Reshaping a minibinder against a Fusarium phasin domain-containing protein

The binder covers a largely helical surface of the target, a phasin domain-containing protein from Fusarium. Small alanines alternate there with larger nonpolar side chains and a scattering of polar and charged groups. Every structure and outcome below is computed, with no affinity measured.

The target sequence, which may be one domain of the protein: MPTSKKTSDKTSGVSVARDFNNALTGTLGFEAMRFTANYARIAKAELQSCDYDDLMAAAQDAGKLLPETFNPAKDEWPDEAEKINENIEEKLKDFDKLAGGFKKFVENARAAMTAANRQQ

The starting minibinder, 94 residues long: MREVFELNGKFLEFFLRKKSPEFAELFRELFEEVKELESFEDLIEFAEERGFSAEEVKEVAELFRKYFPELDDEDFFELIKLLIAAYIALFRKN

The predicted pose of the binder on its target:
Amino acid sequence: MPTSKKTSDKTSGVSVARDFNNALTGTLGFEAMRFTANYARIAKAELQSCDYDDLMAAAQDAGKLLPETFNPAKDEWPDEAEKINENIEEKLKDFDKLAGGFKKFVENARAAMTAANRQQ
Amino acid sequence: MREVFELNGKFLEFFLRKKSPEFAELFRELFEEVKELESFEDLIEFAEERGFSAEEVKEVAELFRKYFPELDDEDFFELIKLLIAAYIALFRKN
């Protein structure tokens, strides 16, 4: 039977969906998801397919060069990774958000791999 | 695009593992299944097979749409597949 209690109506599961939304949207991981999705959206919209693929490959290459314990607040990028960033900044100089966001995109990718590796 | 899907999956897996390793392991299985879904109707069926309602899927989508206002429907669909997999993993109805 449906209930008339003030906050206890869960017959369709809608309040459970709201609880999920509230629990996730307050996390740093969710903010990283938002950045990553938006960066990829901009790259897909603005770049030809081959340039998009090159950007994603460059991000993978740079991410492999960052140490597993990399802390963006304290650590500087290694020289080899900086060369990749400098190439991307030059190649994408007409695309300010993509050039300026490349390091953060790579750092989010590295953080996701580090978080997965520290399971349990 | 696959790299972005994988990265966002890792963030959601971590979120679920902080709650319980069991949720993260179920999410890993669901992750591989949802990546192949091609329509929102398929996603609803996926959820209904696992005891969740179409209304729940729609509500999750509506609630999260606000955080990604600039994504088109195709890109948002790729994201919502991951969010629904995480939702199912967290609130499983076995």

At the outset, binder helix 1 lies across target M33, T36 and A112. Helix 4 runs from target G13 toward R34, the following loop reaches target R41, and helix 5 rests against target V16 and F20. Edits always refer to the binder. Each candidate is built from and compared with the running best, initially the starting design.

Problem 1. What follows from F11T+F68M+E70L, in helix 1 and the loop after helix 4?

Solution. The calculation strongly disfavors this candidate. The edits remove rings that lie against target M33 and F30, along with the charge that pairs with target R41. No reliable binding arrangement emerges, so the new contacts are unknown.

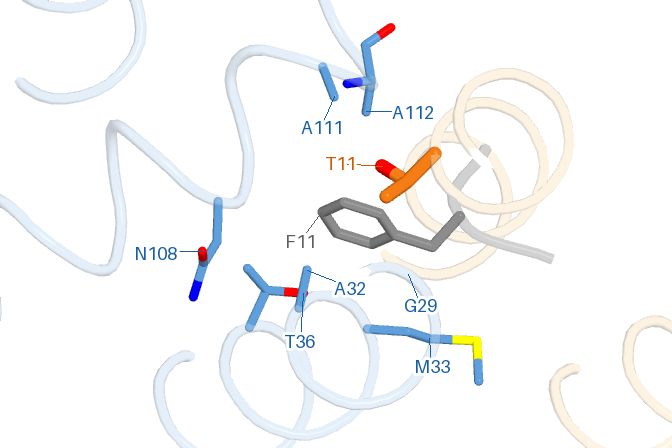
F11T near target A32, M33 and A112, with the old side chain gray, the new one orange and target residues blue. Only one of the repeated predictions is pictured each time, with dashes for its possible hydrogen bonds; only those that persist from model to model count as bonds in the text.

Problem 2. How does L7Q+F11L+F91Q fare?

Solution. It is expected to be a much weaker binder. Binder Q7 loses target T36, the smaller L11 loses target A32 and N108, and Q91, in the terminal loop, loses target F20. Poorer nonpolar coverage probably outweighs the new salt bridges to target R41.

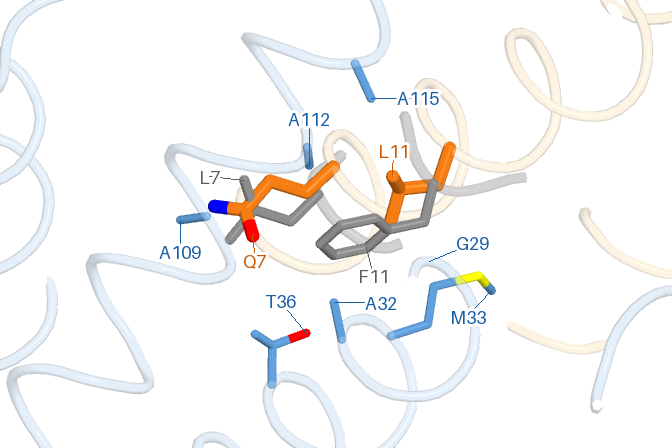
F11L and L7Q beside target M33, T36, A109 and A112.

Problem 3. What is predicted for E3L+R17N+F91V?

Solution. The combination is predicted to be very damaging. Binder L3 gains packing against target M56 and Q60, but N17 leaves target Q119 and the short V91 misses target F20. The added nonpolar contact apparently cannot offset the losses.

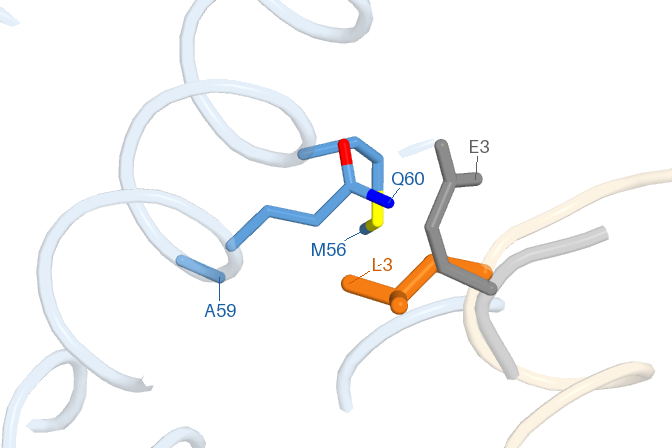
E3L alongside target M56, A59 and Q60.

Problem 4. What do the tyrosines of L7Y+F15Y+L90Y do?

Solution. They are strongly disfavored by the calculation. Binder Y7 reaches target A59 and F105, but Y15 gives up target L24 and T27, and Y90 leaves target F20. These mostly nonpolar sites may not accommodate the extra bulk and hydroxyl groups.

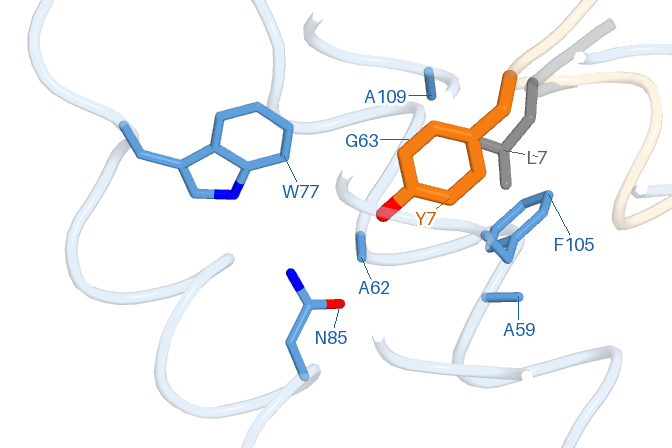
L7Y near target A59, G63, F105 and A109, with the old binder overlaid on the new pose.

Problem 5. How does F11Y+R17E+S53D compare?

Solution. It is predicted to be tolerated, with essentially no change, so the starting design stays. Binder Y11 keeps the phenylalanine's contacts and adds a hydrogen bond to target T36, suggesting that either ring fits here. Binder E17 loses target Q119, while loop position 53 remains off the interface.

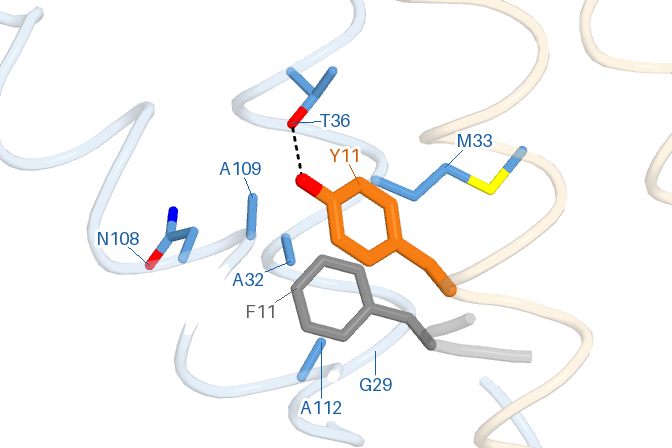
F11Y among target G29, A32, M33 and T36.

Problem 6. What follows from F14L+K18E+L71N?

Solution. This candidate is expected to be a stronger binder and becomes the running best. In helix 1, binder L14 trades target A115 for A112, M113 and A116, while E18 takes up A115, where lysine had no lasting contact. Binder N71 only grazes target R41, against which leucine rested. Leucine may nestle better on the alanine-rich target helix, though no edit can be credited alone.

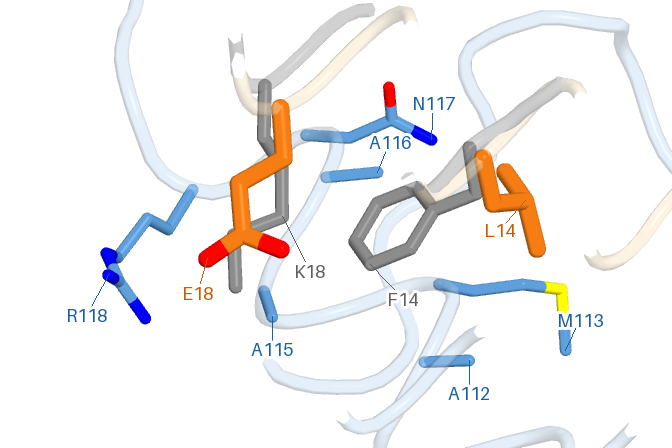
F14L and K18E near target A112, M113, A115 and A116, with the old binder overlaid on the new pose.

Problem 7. With those edits carried forward, how does F15E+N71E+F91L fare?

Solution. It is expected to be a weaker binder. Binder E71 gains a salt bridge to target R41, and E15 hydrogen-bonds to the backbone of target G29 but loses A23. Binder L91 loses target D19 and F20. Placing a carboxylate against nonpolar target L24 and removing both rings may cost more than the polar bonds return.

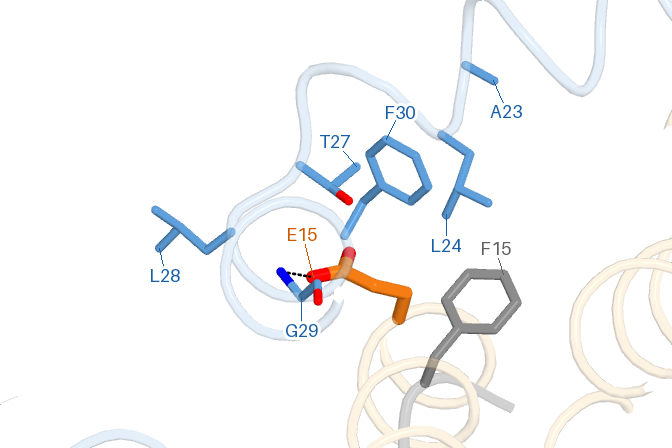
F15E beside target A23, L24, T27 and G29.

Problem 8. What happens with L7Y+N8Y+K19Y, all in helix 1?

Solution. The calculation strongly disfavors it. Binder Y7 exchanges target A59 and F105 for A109, Y8 hydrogen-bonds to the backbone of target A37, and position 19 remains peripheral. The binder shifts and its F11 loses target A32 and T36, suggesting that the bulky rings displace the helix.

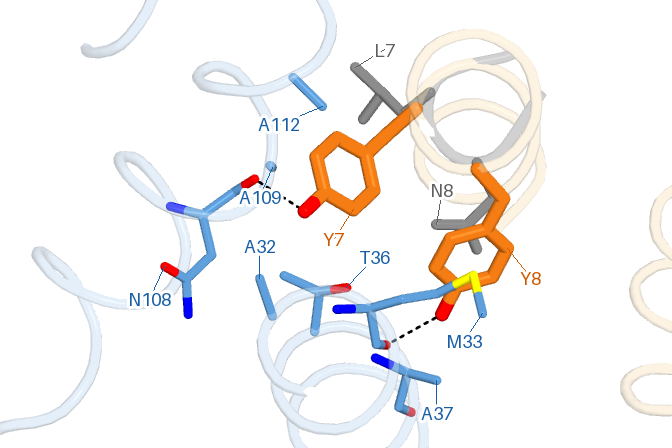
L7Y and N8Y near target M33, A37 and A109, with the old binder overlaid on the new pose.

Problem 9. What is predicted for F11V+A86R+Y87N?

Solution. A much weaker binder is expected. Binder V11 merely brushes target A109, where the ring also covered A32, M33, T36 and F105. In helix 5, R86 extends to target L24, and N87 swaps target V16 for a hydrogen bond to N21. The binder repositions, plausibly for lack of aromatic anchors.

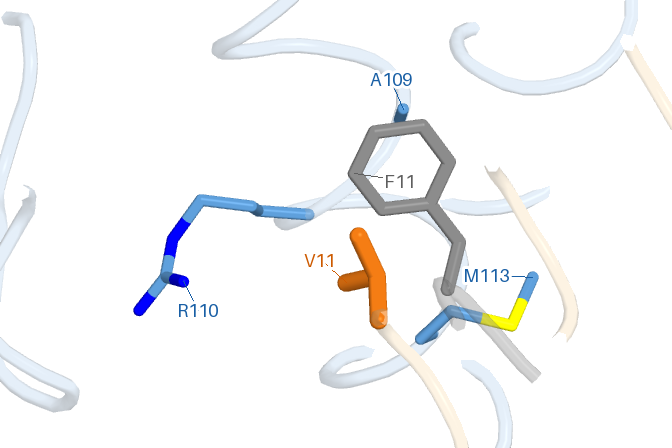
F11V near target A109, R110 and M113, with the old binder overlaid on the new pose.

Problem 10. How does M1A+R28K+L79N compare?

Solution. It is predicted to be highly damaging. Binder A1 retreats from target K44 and Y52, and K28 in helix 2 loses the salt bridge to target E68 despite staying positive. In helix 5, N79 keeps target M33 but loses A37, a nonpolar site that probably suits an amide poorly.

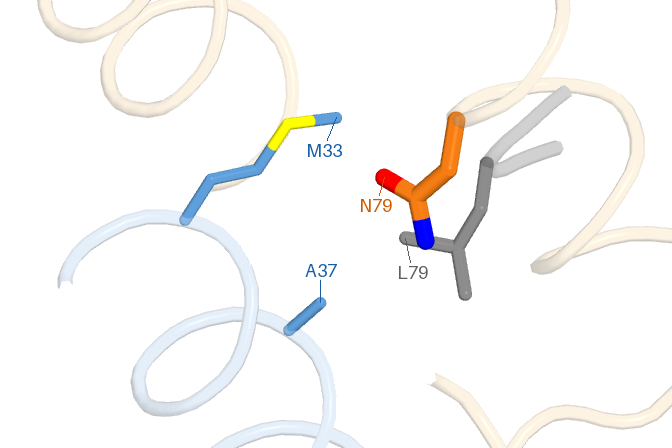
L79N beside target M33 and A37.

Problem 11. What does L63Y+F68I+F91L do?

Solution. It is strongly disfavored by the calculation. In helix 4, binder Y63 leaves target A17 and hydrogen-bonds to target N22 and T25. Binder I68 abandons target F30, R34 and A37, and L91 again misses target F20. Both loop sites seem to need more reach than these branched side chains offer.

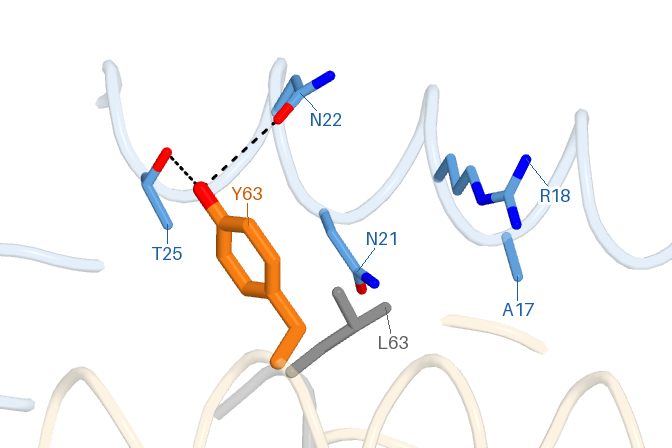
L63Y near target A17, N21, N22 and T25.

Problem 12. What follows from E3R+F11T+F15I?

Solution. This candidate is expected to be a far weaker binder. Binder R3 still meets target M56, but T11 loses target A32, T36, F105 and A109, and I15 loses target A23 and T27. Both smaller residues touch target G29, apparently a poor substitute for broad ring packing.

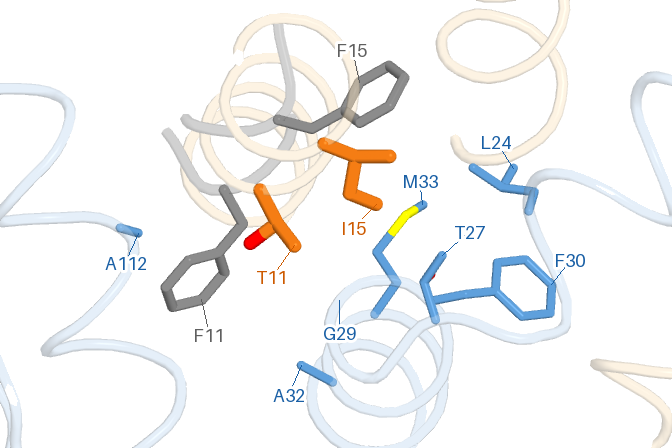
F11T and F15I among target L24, G29, A32 and M33.

Problem 13. How does L14G+E18A+A86P fare?

Solution. The edits are predicted to be severely damaging. Binder G14 has no side chain to cover target A112, M113 and A116, and A18 loses target A115. Binder P86 still touches target F20. Glycine and proline both tend to destabilize helices, which may contribute to the accompanying shift in pose.

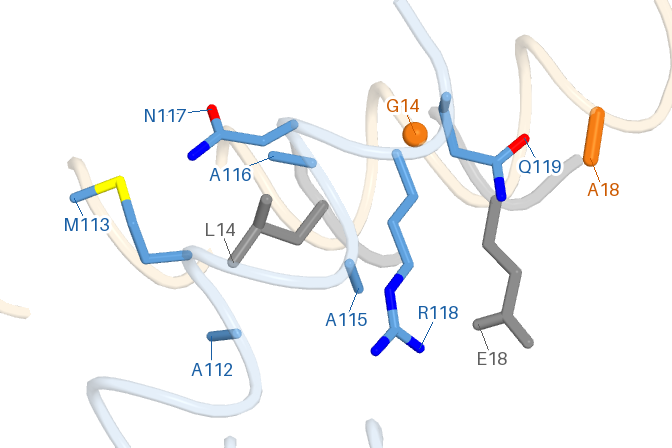
L14G and E18A facing target A112, M113, A115 and A116.

Problem 14. What happens with E3L+E18W+Y87D?

Solution. The calculation disfavors it by a wide margin. Binder L3 moves from target M56 to Q60, W18 loses target A115 despite its size, and D87 loses target V16. A carboxylate left against the ring of target F20 is probably costly, since burying a charge strips away its water.

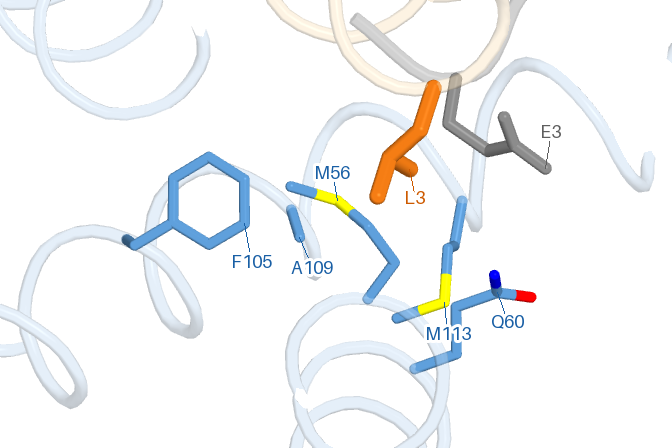
E3L near target M56 and Q60, with the old binder overlaid on the new pose.

Problem 15. What is predicted for L7M+F27Y+L63I?

Solution. It is predicted to be advantageous and becomes the running best. Binder M7 keeps target A59 and F105 and adds Q60, while I63 keeps target A17 and adds R18 and N21. Position 27, in helix 2, stays off the interface. Flexible methionine and differently branched isoleucine may fit the surface more closely, but their contributions cannot be separated.

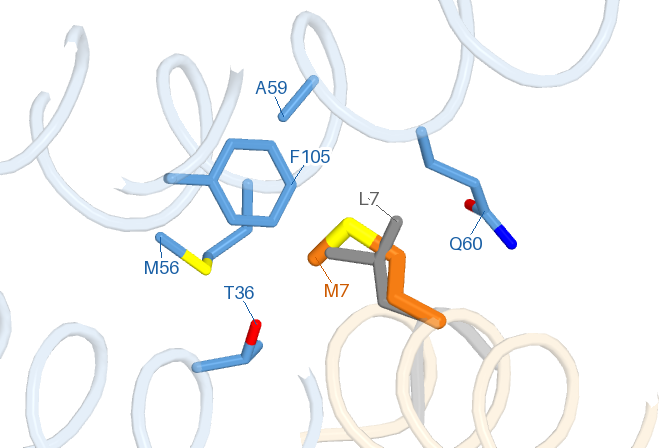
L7M beside target A59, Q60 and F105.

Problem 16. Building on that design, how does F11M+L12M+Y87L compare?

Solution. It is expected to be a much weaker binder. Binder M11 gains target N108 but loses T36, F105 and A109. Binder M12 adds target L24, and L87 retains target V16 and F20. The missing ring at position 11 is a plausible cause, although position 87 loses one too.

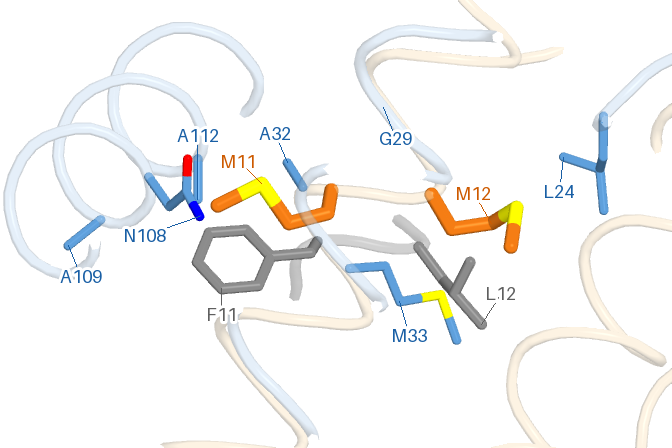
F11M and L12M near target L24, A32, M33 and N108.

Problem 17. What does N8I+R17Q+E70W do?

Solution. It is predicted to be very damaging. Binder I8 loses target T36, and Q17 loses target A116 and the hydrogen bond to N117. Binder W70 hydrogen-bonds to target N38 but cannot pair with the charge of target R41. The binder shifts, suggesting that the original polar residues help position it.

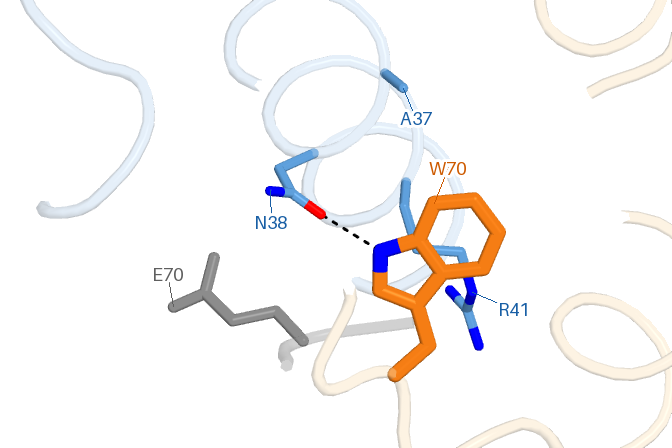
E70W near target A37, N38 and R41, with the old binder overlaid on the new pose.

Problem 18. What follows from E6R+F15I+L82M?

Solution. The calculation strongly disfavors this candidate. Binder R6 stays against target Q60, but I15 slides from target A23 and L24 toward G29 and F30, and M82 in helix 5 loses target M33. Staying nonpolar seems insufficient when the shape changes.

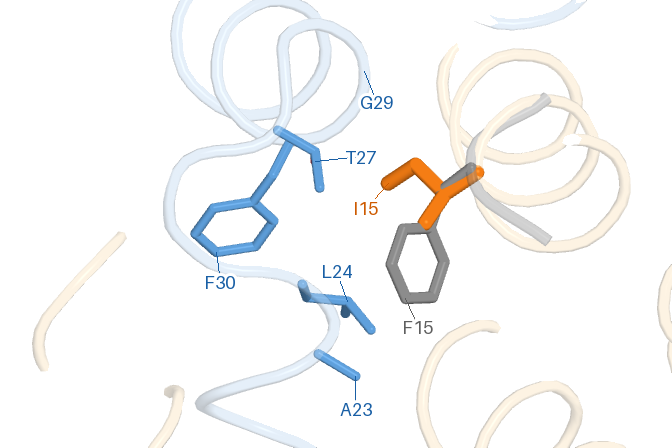
F15I among target A23, L24, T27, G29 and F30.

Problem 19. How does L12I+Y67E+Y87L fare?

Solution. A far weaker binder is expected. Binder I12 and L87 keep their partners. In helix 4, E67 gains a salt bridge to target R34 but forfeits tyrosine's hydrogen bonds to target N21 and T25. A charge pair may not replace a residue that both packs and hydrogen-bonds, though helix 1 contacts also rearrange.

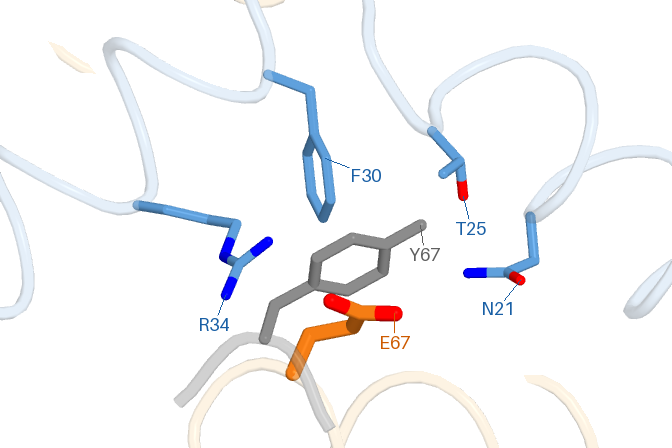
Y67E beside target N21, T25, F30 and R34.

The overall best design carries F14L+K18E+L71N and L7M+F27Y+L63I, and is expected to be a much stronger binder than the starting design.

Its sequence: MREVFEMNGKFLELFLREKSPEFAELYRELFEEVKELESFEDLIEFAEERGFSAEEVKEVAEIFRKYFPENDDEDFFELIKLLIAAYIALFRKN

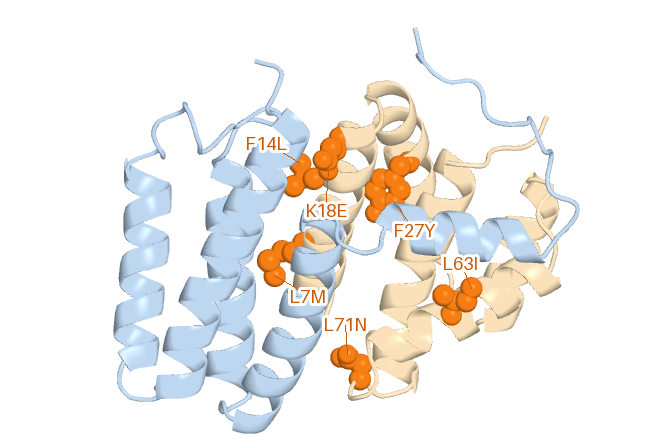
The whole final complex, with the target pale blue, the binder pale orange and side chains that differ from the start as orange spheres.

The predictions favor a broad nonpolar interface anchored by aromatic rings, although each positional preference is an inference from grouped edits. Binder position 11 suits a ring against target A32, M33 and T36, with phenylalanine retained and tyrosine tolerated. Phenylalanine is favored at binder position 15 against target A23 and L24, at 68 against target F30 and A37, and at 91 against target F20, which binder Y87 also covers.

Around these rings, the calculation favors medium-sized nonpolar side chains: binder M7 by target F105, L14 by target M113, I63 by target A17, and L79 and L82 by target M33. It also favors keeping the hydrogen bonds from binder Y67 to target N21 and T25, and the salt bridges from binder E70 to target R41 and binder R28 to target E68.

The predictions argue against shrinking the aromatic anchors, crowding binder positions 7 and 8 with tyrosines, putting glycine or proline into the contacting helices, and giving up established packing to gain a polar bond.